A binder to this site on bacterial enoyl-CoA hydratase has to pair with two kinds of chemistry: exposed aromatic, aliphatic and proline side chains, and a basic stretch of strands and loops rich in arginine and lysine. It must cover the nonpolar surfaces without stranding the charges and backbone groups beside them.

Target sequence: MRIFKSLDEMKAAKGEHLGYSDWRQITQEQVNLFADATDDHQWIHVDVERAKEGPFGGTIAHGYLSLSLLPSLVKEIYRVEGLRMGINYGLNRVRFPRPVPVGSRVRAGAEILDVKDTQNGTLTALKVTLFVEGDEKPACVAETLSLLVPQT

Starting binder, a 66-residue miniprotein: MTKFEKTLAKFKRVYGEFWDTDYDDKNYEPLLDELGDLALQLEAQATNGDEARDVEHAMIKVEVAS

The predicted pose of the binder on its target:
Amino acid sequence: MRIFKSLDEMKAAKGEHLGYSDWRQITQEQVNLFADATDDHQWIHVDVERAKEGPFGGTIAHGYLSLSLLPSLVKEIYRVEGLRMGINYGLNRVRFPRPVPVGSRVRAGAEILDVKDTQNGTLTALKVTLFVEGDEKPACVAETLSLLVPQT
Amino acid sequence: MTKFEKTLAKFKRVYGEFWDTDYDDKNYEPLLDELGDLALQLEAQATNGDEARDVEHAMIKVEVAS
């Protein structure tokens, strides 16, 4: 885990890759829960027997499940000390280049794209990339935006 | 080869190229757009159940990548 003592230290690290989370297995139970929560039961995600004959040889996670995992994975990558709060400021570009087979392991990597002061805090842009174990190409790439507010 | 078979062969070749293309490559979106166009052509050309299954798989490949 990378630990920044201040936002100034994080600004100085613009362009650095911060490392990776641990590997996390994607399970059918997890995918079924996400399908129930989002009302997206397309057979490629939930119908194990049909998906065996499908285009990927088995079920795959929803792309949005991959995106939704990123916040908890990024908490394993880095932390900034001295913050009052962090605001989810949304996302810029998001892409899903490769499927996530159910049963595979995934991890996230994060890279600092930009860190700049604003009137309301420090706006941080990260490139967060989800990888499937054994595949060098990403399954999800997201530019995340956070407004980090220091304690002062 | 039938028109469907020619279009399917092209879809498979372009999908392989897309699969190997980095997401920040200038060709990423053009290849994905081409796959979408080819999937729609396959849908219009399909005349039987085996071809309909191929169309379903092609559509899913495009949908999950987009």

All structures and effects on binding described here, however plausible, were computed and not measured.

## Design 1: H57F

H57F was predicted to be tolerated, with no real gain, and was not kept. On binder helix 3, phenylalanine preserved histidine's packing against target Gly54 and Pro55 and added Trp43. Binder Glu56 lost its own Trp43 contact, perhaps offsetting the addition.

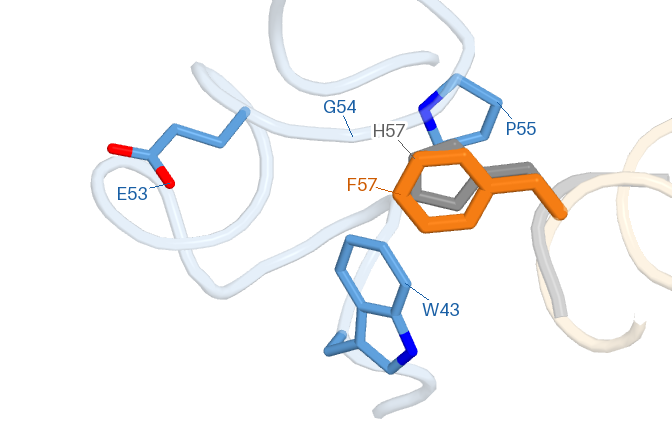
H57F beside target Trp43, Gly54 and Pro55, with the old side chain gray, the new one orange and target residues blue. Only one of the repeated predictions is pictured each time, with dashes for its possible hydrogen bonds; some don't hold up in repeat predictions, and the text doesn't count them.

## Design 2: W19L

W19L outperformed the starting binder in silico and became the running best. This helix 1 position kept its packing and backbone hydrogen bond with target Arg98 but left Pro99, while binder Ile60 gained target Phe56. The smaller side chain may have let the helices settle more favorably.

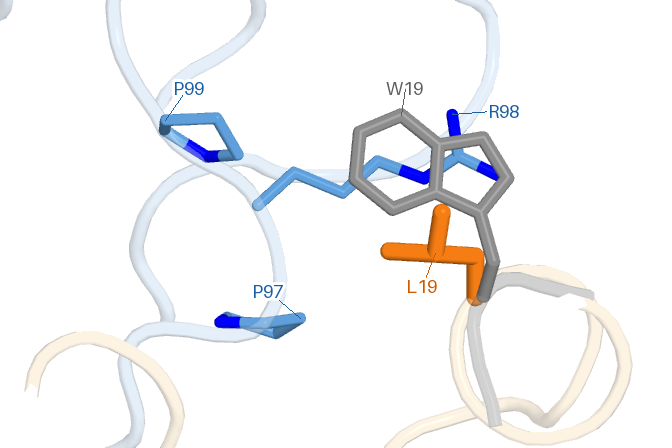
W19L with target Pro97, Arg98 and Pro99.

## Design 3: I60F

I60F performed on a par with the running best in silico and was set aside. Isoleucine on helix 3 already touched target Trp43, Ile44, Pro55 and Phe56. The ring added Gln42, but binder Tyr28 lost target Arg95; extra bulk seemed to offer little on a patch already covered.

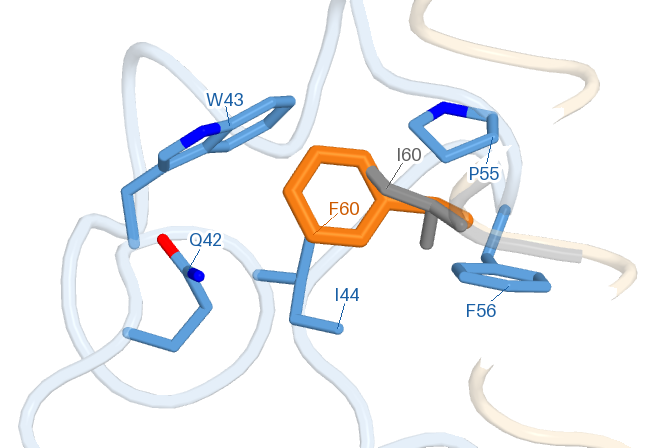
I60F among target Gln42, Trp43, Ile44, Pro55 and Phe56.

## Design 4: D22Q

D22Q was predicted to be severely damaging and was dropped. The binder's loop aspartate had formed a salt bridge with target Lys137, which neutral glutamine only grazed. Binder Glu29 also lost its bridge to target Arg93, suggesting that the charge helped position this region.

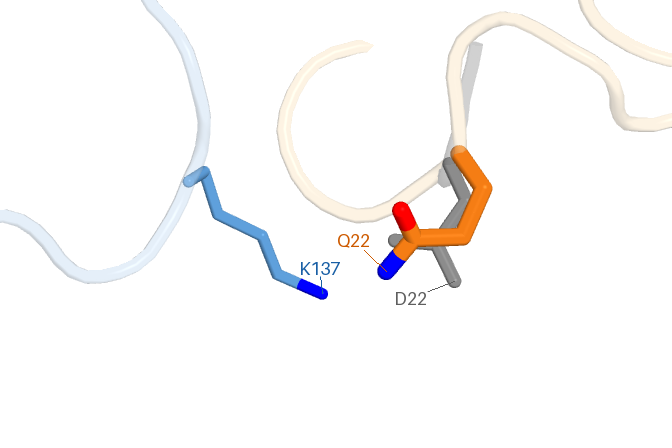
D22Q with target Lys137.

## Design 5: F18W/D20E/V64A

F18W/D20E/V64A underperformed the running best in silico and was discarded. On binder helix 1, Trp18 packed against target Pro97, and Glu20 maintained aspartate's salt bridge to target Arg98. Binder Ala64 still touched target Phe56, but binder Ser66 lost its backbone hydrogen bond to target Phe96. No single edit could be blamed.

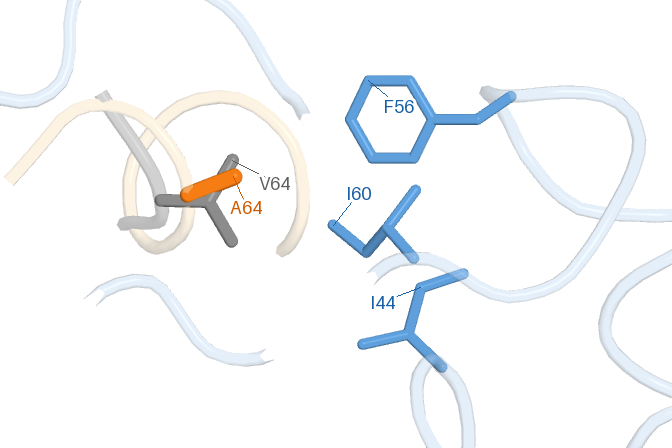
V64A near target Ile44, Phe56 and Ile60.

## Design 6: D20R/Y23L/R53H

Predicted to be damaging, D20R/Y23L/R53H was not retained. Binder Arg20 replaced a salt bridge to target Arg98 with a nearby like charge. Binder Leu23 lost tyrosine's packing on target Arg93 and Lys127, and binder His53 lost arginine's hydrogen bond to the target Glu53 backbone. Any of these could have contributed.

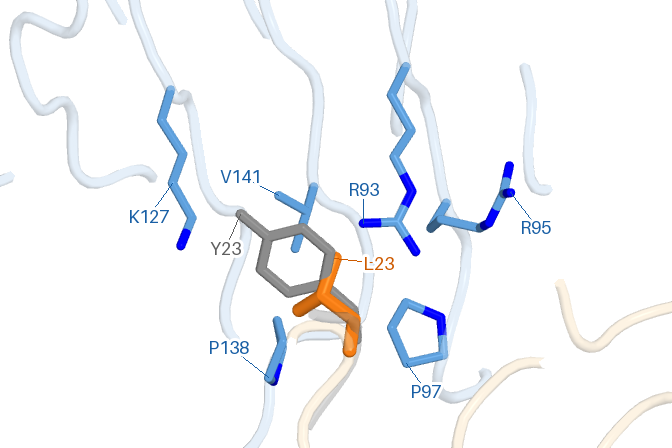
Y23L with target Arg93, Arg95, Lys127 and Val141.

## Design 7: L19S/Y23K/Y28D

L19S/Y23K/Y28D badly underperformed the running best in silico and was dropped. Binder Ser19 kept the contacts with target Arg98, but binder Lys23 lost the backbone hydrogen bond to target Arg93 and brought positive charge to a basic surface. Binder Asp28 traded packing on target Arg95 and Pro97 for salt bridges to Arg93 and Arg95, which apparently could not compensate for the combined losses.

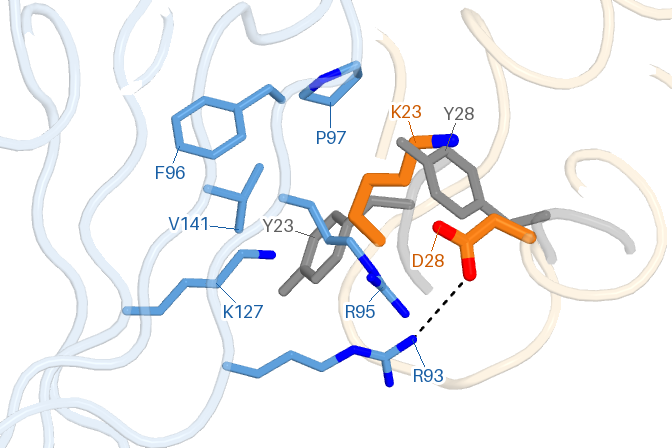
Y23K and Y28D facing target Arg93, Arg95, Pro97 and Val141.

## Design 8: D20N/A65K/S66Q

D20N/A65K/S66Q was predicted to be highly damaging and was set aside. Binder Asn20 lost the salt bridge to target Arg98, and terminal Gln66 lost the backbone hydrogen bond to target Phe96. Binder Lys65 gained packing and a hydrogen bond at target Pro97, though its charge may have suited the neighboring arginines poorly.

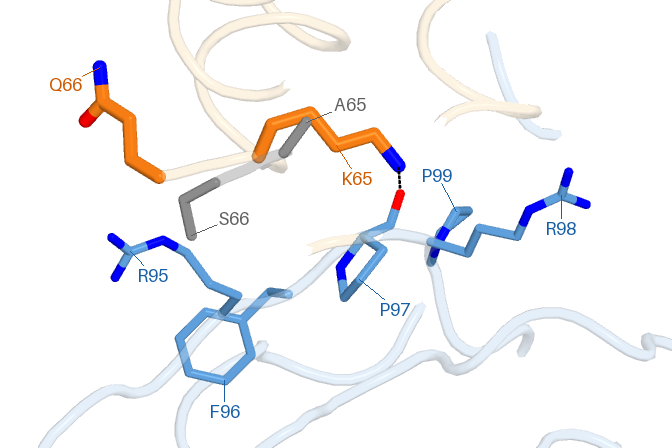
A65K and S66Q along target Arg95, Phe96, Pro97 and Arg98.

## Design 9: V64F

With V64F, the binder underperformed the running best by a wide margin in silico, so valine stayed. Near the end of helix 3, the ring left target Phe56 for target Gln42, Ile44, His45 and Ile60. Despite that wider reach, it may have been too bulky and rigid to fit comfortably.

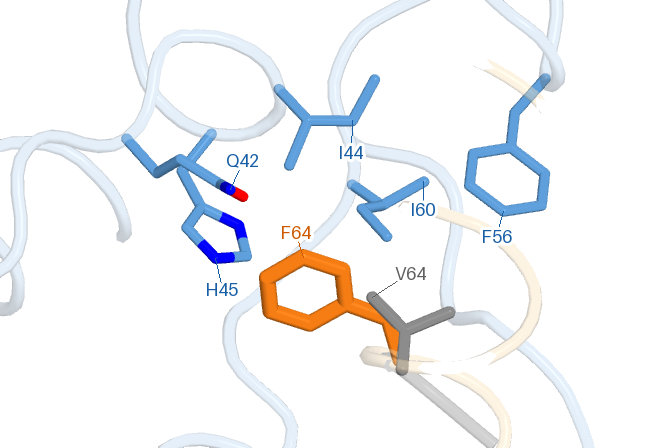
V64F among target Gln42, Ile44, His45, Phe56 and Ile60.

## Design 10: A65G

A65G was predicted to be very damaging and was not kept. Both residues only brushed target Phe96, yet binder Ser66 lost its hydrogen bond there, and binder Tyr23 and Glu29 lost their polar links to target Arg93. Glycine's flexibility may have loosened the end of helix 3 and shifted the binder.

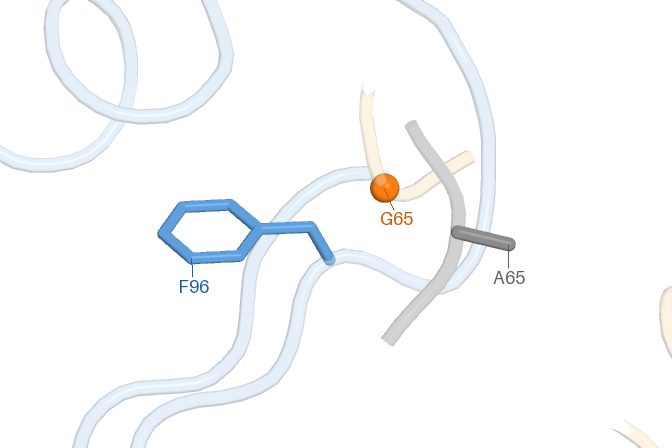
A65G beside target Phe96.

## Design 11: V64Q

V64Q was predicted to be advantageous and joined W19L in the running best. Glutamine kept valine's contact with target Phe56, added target Ile60, Arg98 and Pro99, and hydrogen-bonded to the backbone of Phe96 and Arg98. A slender side chain ending in an amide plausibly suited this junction of nonpolar surface and exposed backbone, even though binder Ser66 lost its bond to Phe96.

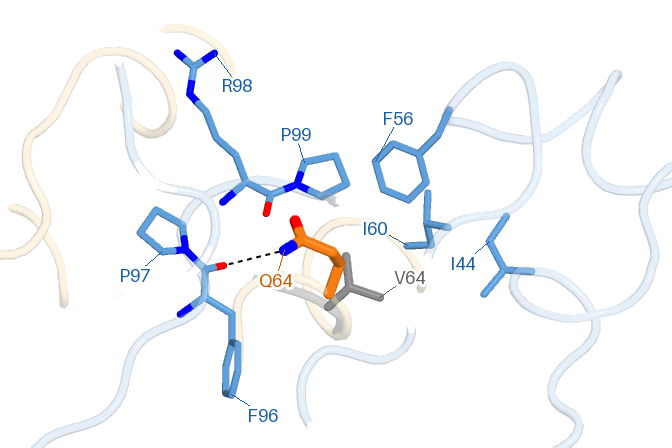
V64Q between target Phe56, Ile60, Phe96, Arg98 and Pro99.

## Design 12: E56L/I60V/Q64K

E56L/I60V/Q64K greatly underperformed the running best in silico and was discarded. On binder helix 3, Leu56 still touched target Trp43 but lost the salt bridge to target Arg50, while Val60 exchanged Trp43 for target Ile44. Binder Lys64 hydrogen-bonded to target His45 instead of the Phe96 and Arg98 backbone. The lost polar anchors were a likely cost, though none was isolated.

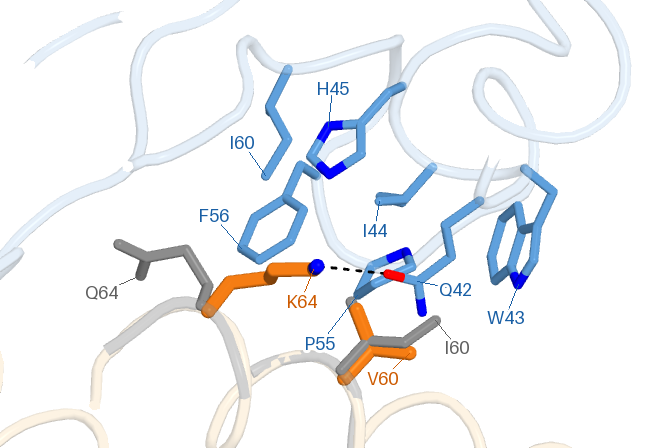
Q64K and I60V with target Trp43, Ile44, His45 and Phe56.

## Design 13: L19F/E29D/E63D

L19F/E29D/E63D was predicted to be tolerated but did not displace the running best. Binder Phe19 retained leucine's contacts with target Arg98, and Asp29 on helix 2 kept the salt bridges to target Arg93 and Arg95. The shorter binder Asp63 lost a hydrogen bond to target Gln42, with no evident net penalty.

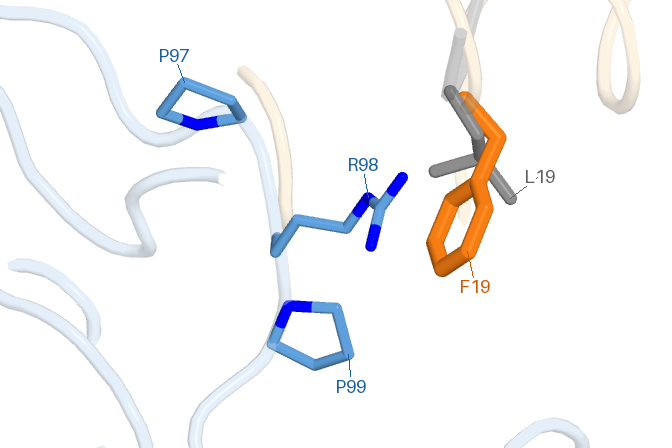
L19F with target Pro97, Arg98 and Pro99.

## Design 14: F18N/Y28F/I60M

F18N/Y28F/I60M was predicted to be strongly damaging and was dropped. Binder Asn18 lost a marginal contact with target Pro97, binder Phe28 kept Pro97 but left Arg95, and binder Met60 gained target Gln42 and Ile44 while leaving Phe56. These modest shifts did not clearly explain so large a decline.

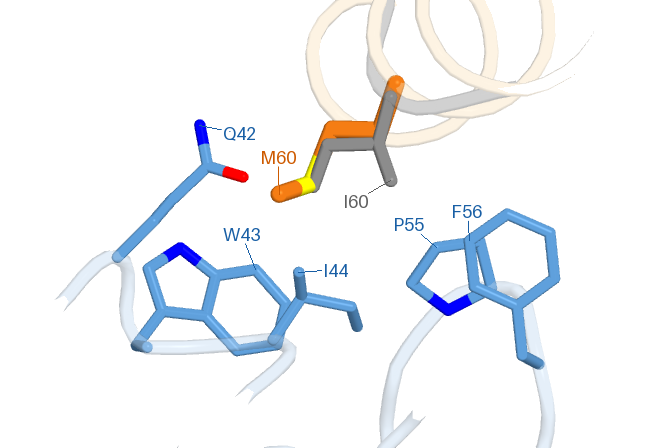
I60M among target Gln42, Trp43, Ile44, Pro55 and Phe56.

## Design 15: K61E

K61E sharply underperformed the running best in silico, so lysine stayed. Either residue on helix 3 packed against target Pro55 and Phe56, but with glutamate, binder Gln64 lost both backbone hydrogen bonds and turned to target Gln42. The charge reversal thus seemed to act indirectly.

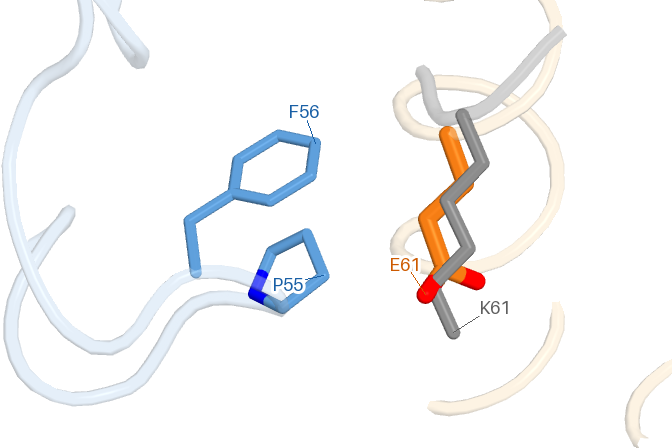
K61E against target Pro55 and Phe56.

## Design 16: Y23I

Y23I matched the running best in silico and was not adopted. This loop position kept its backbone hydrogen bond to target Arg93 and its packing on Arg93 and Val141, exchanging Arg95 and Lys127 for Pro97. Binder Asp24 gained salt bridges to target Arg93 and Lys127, perhaps balancing the loss of binder Asp22's bridge to target Lys137.

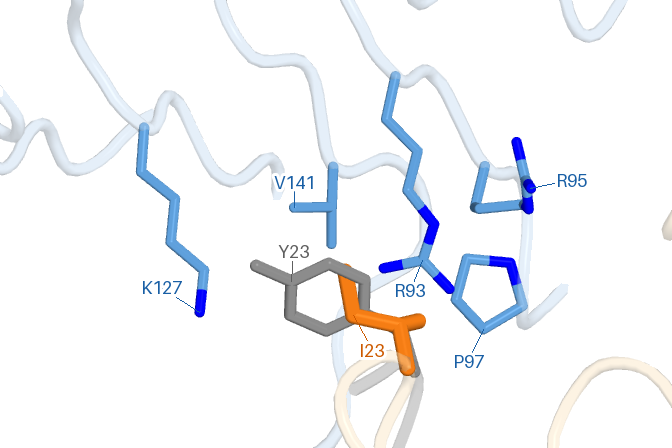
Y23I with target Arg93, Arg95, Pro97, Lys127 and Val141.

## Design 17: V14I/E29D/V55A

V14I/E29D/V55A was predicted to be advantageous and was carried forward. Binder positions 14 and 55 made no lasting target contact before or after, and binder Asp29 preserved the salt bridges to target Arg93 and Arg95. The contacts left the gain unexplained; altered packing within the binder was one possibility.

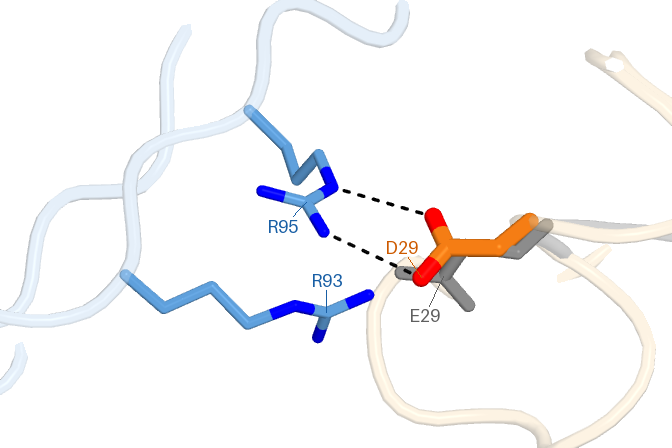
E29D with target Arg93 and Arg95.

## The final binder and the target's preferences

The best design overall carried V14I/W19L/E29D/V55A/V64Q. It far outperformed the starting binder in silico, and its interface was predicted with confidence.

Final sequence: MTKFEKTLAKFKRIYGEFLDTDYDDKNYDPLLDELGDLALQLEAQATNGDEARDAEHAMIKVEQAS

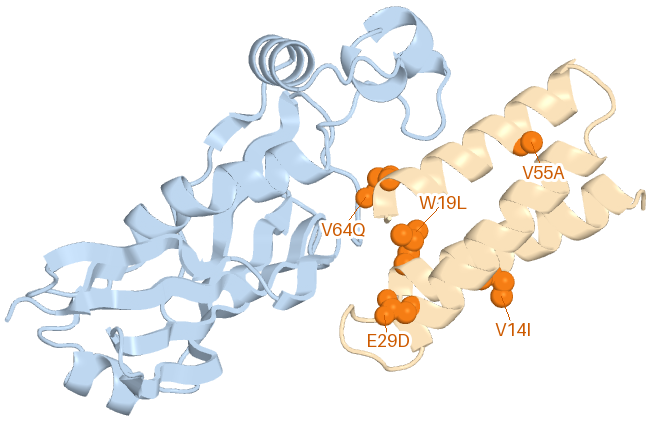
The final complex, with the target pale blue, the binder pale orange and side chains that differ from the start as orange spheres.

On the basic surface, the predictions favored acidic binder residues: Asp22 for target Lys137, and aspartate or glutamate at 29 for target Arg93 and Arg95. Between them, tyrosine or isoleucine at binder position 23 supplied packing and a backbone hydrogen bond, with binder Tyr28 covering target Arg95 and Pro97. At binder position 19, against target Arg98, leucine was preferred to tryptophan.

On the patch around target Trp43, Pro55 and Phe56, they favored isoleucine or phenylalanine at binder position 60, histidine or phenylalanine at 57, and lysine at 61. Binder Arg53 and Glu56 added polar links at the edge, and Gln64 joined the two surfaces by reaching the target backbone at Phe96 and Arg98.

The predictions argued against neutralizing binder position 22, reversing the charge at 61, and placing phenylalanine at 64 or glycine at 65. Combined edits also cautioned, less conclusively, against adding positive charge opposite the target's arginines.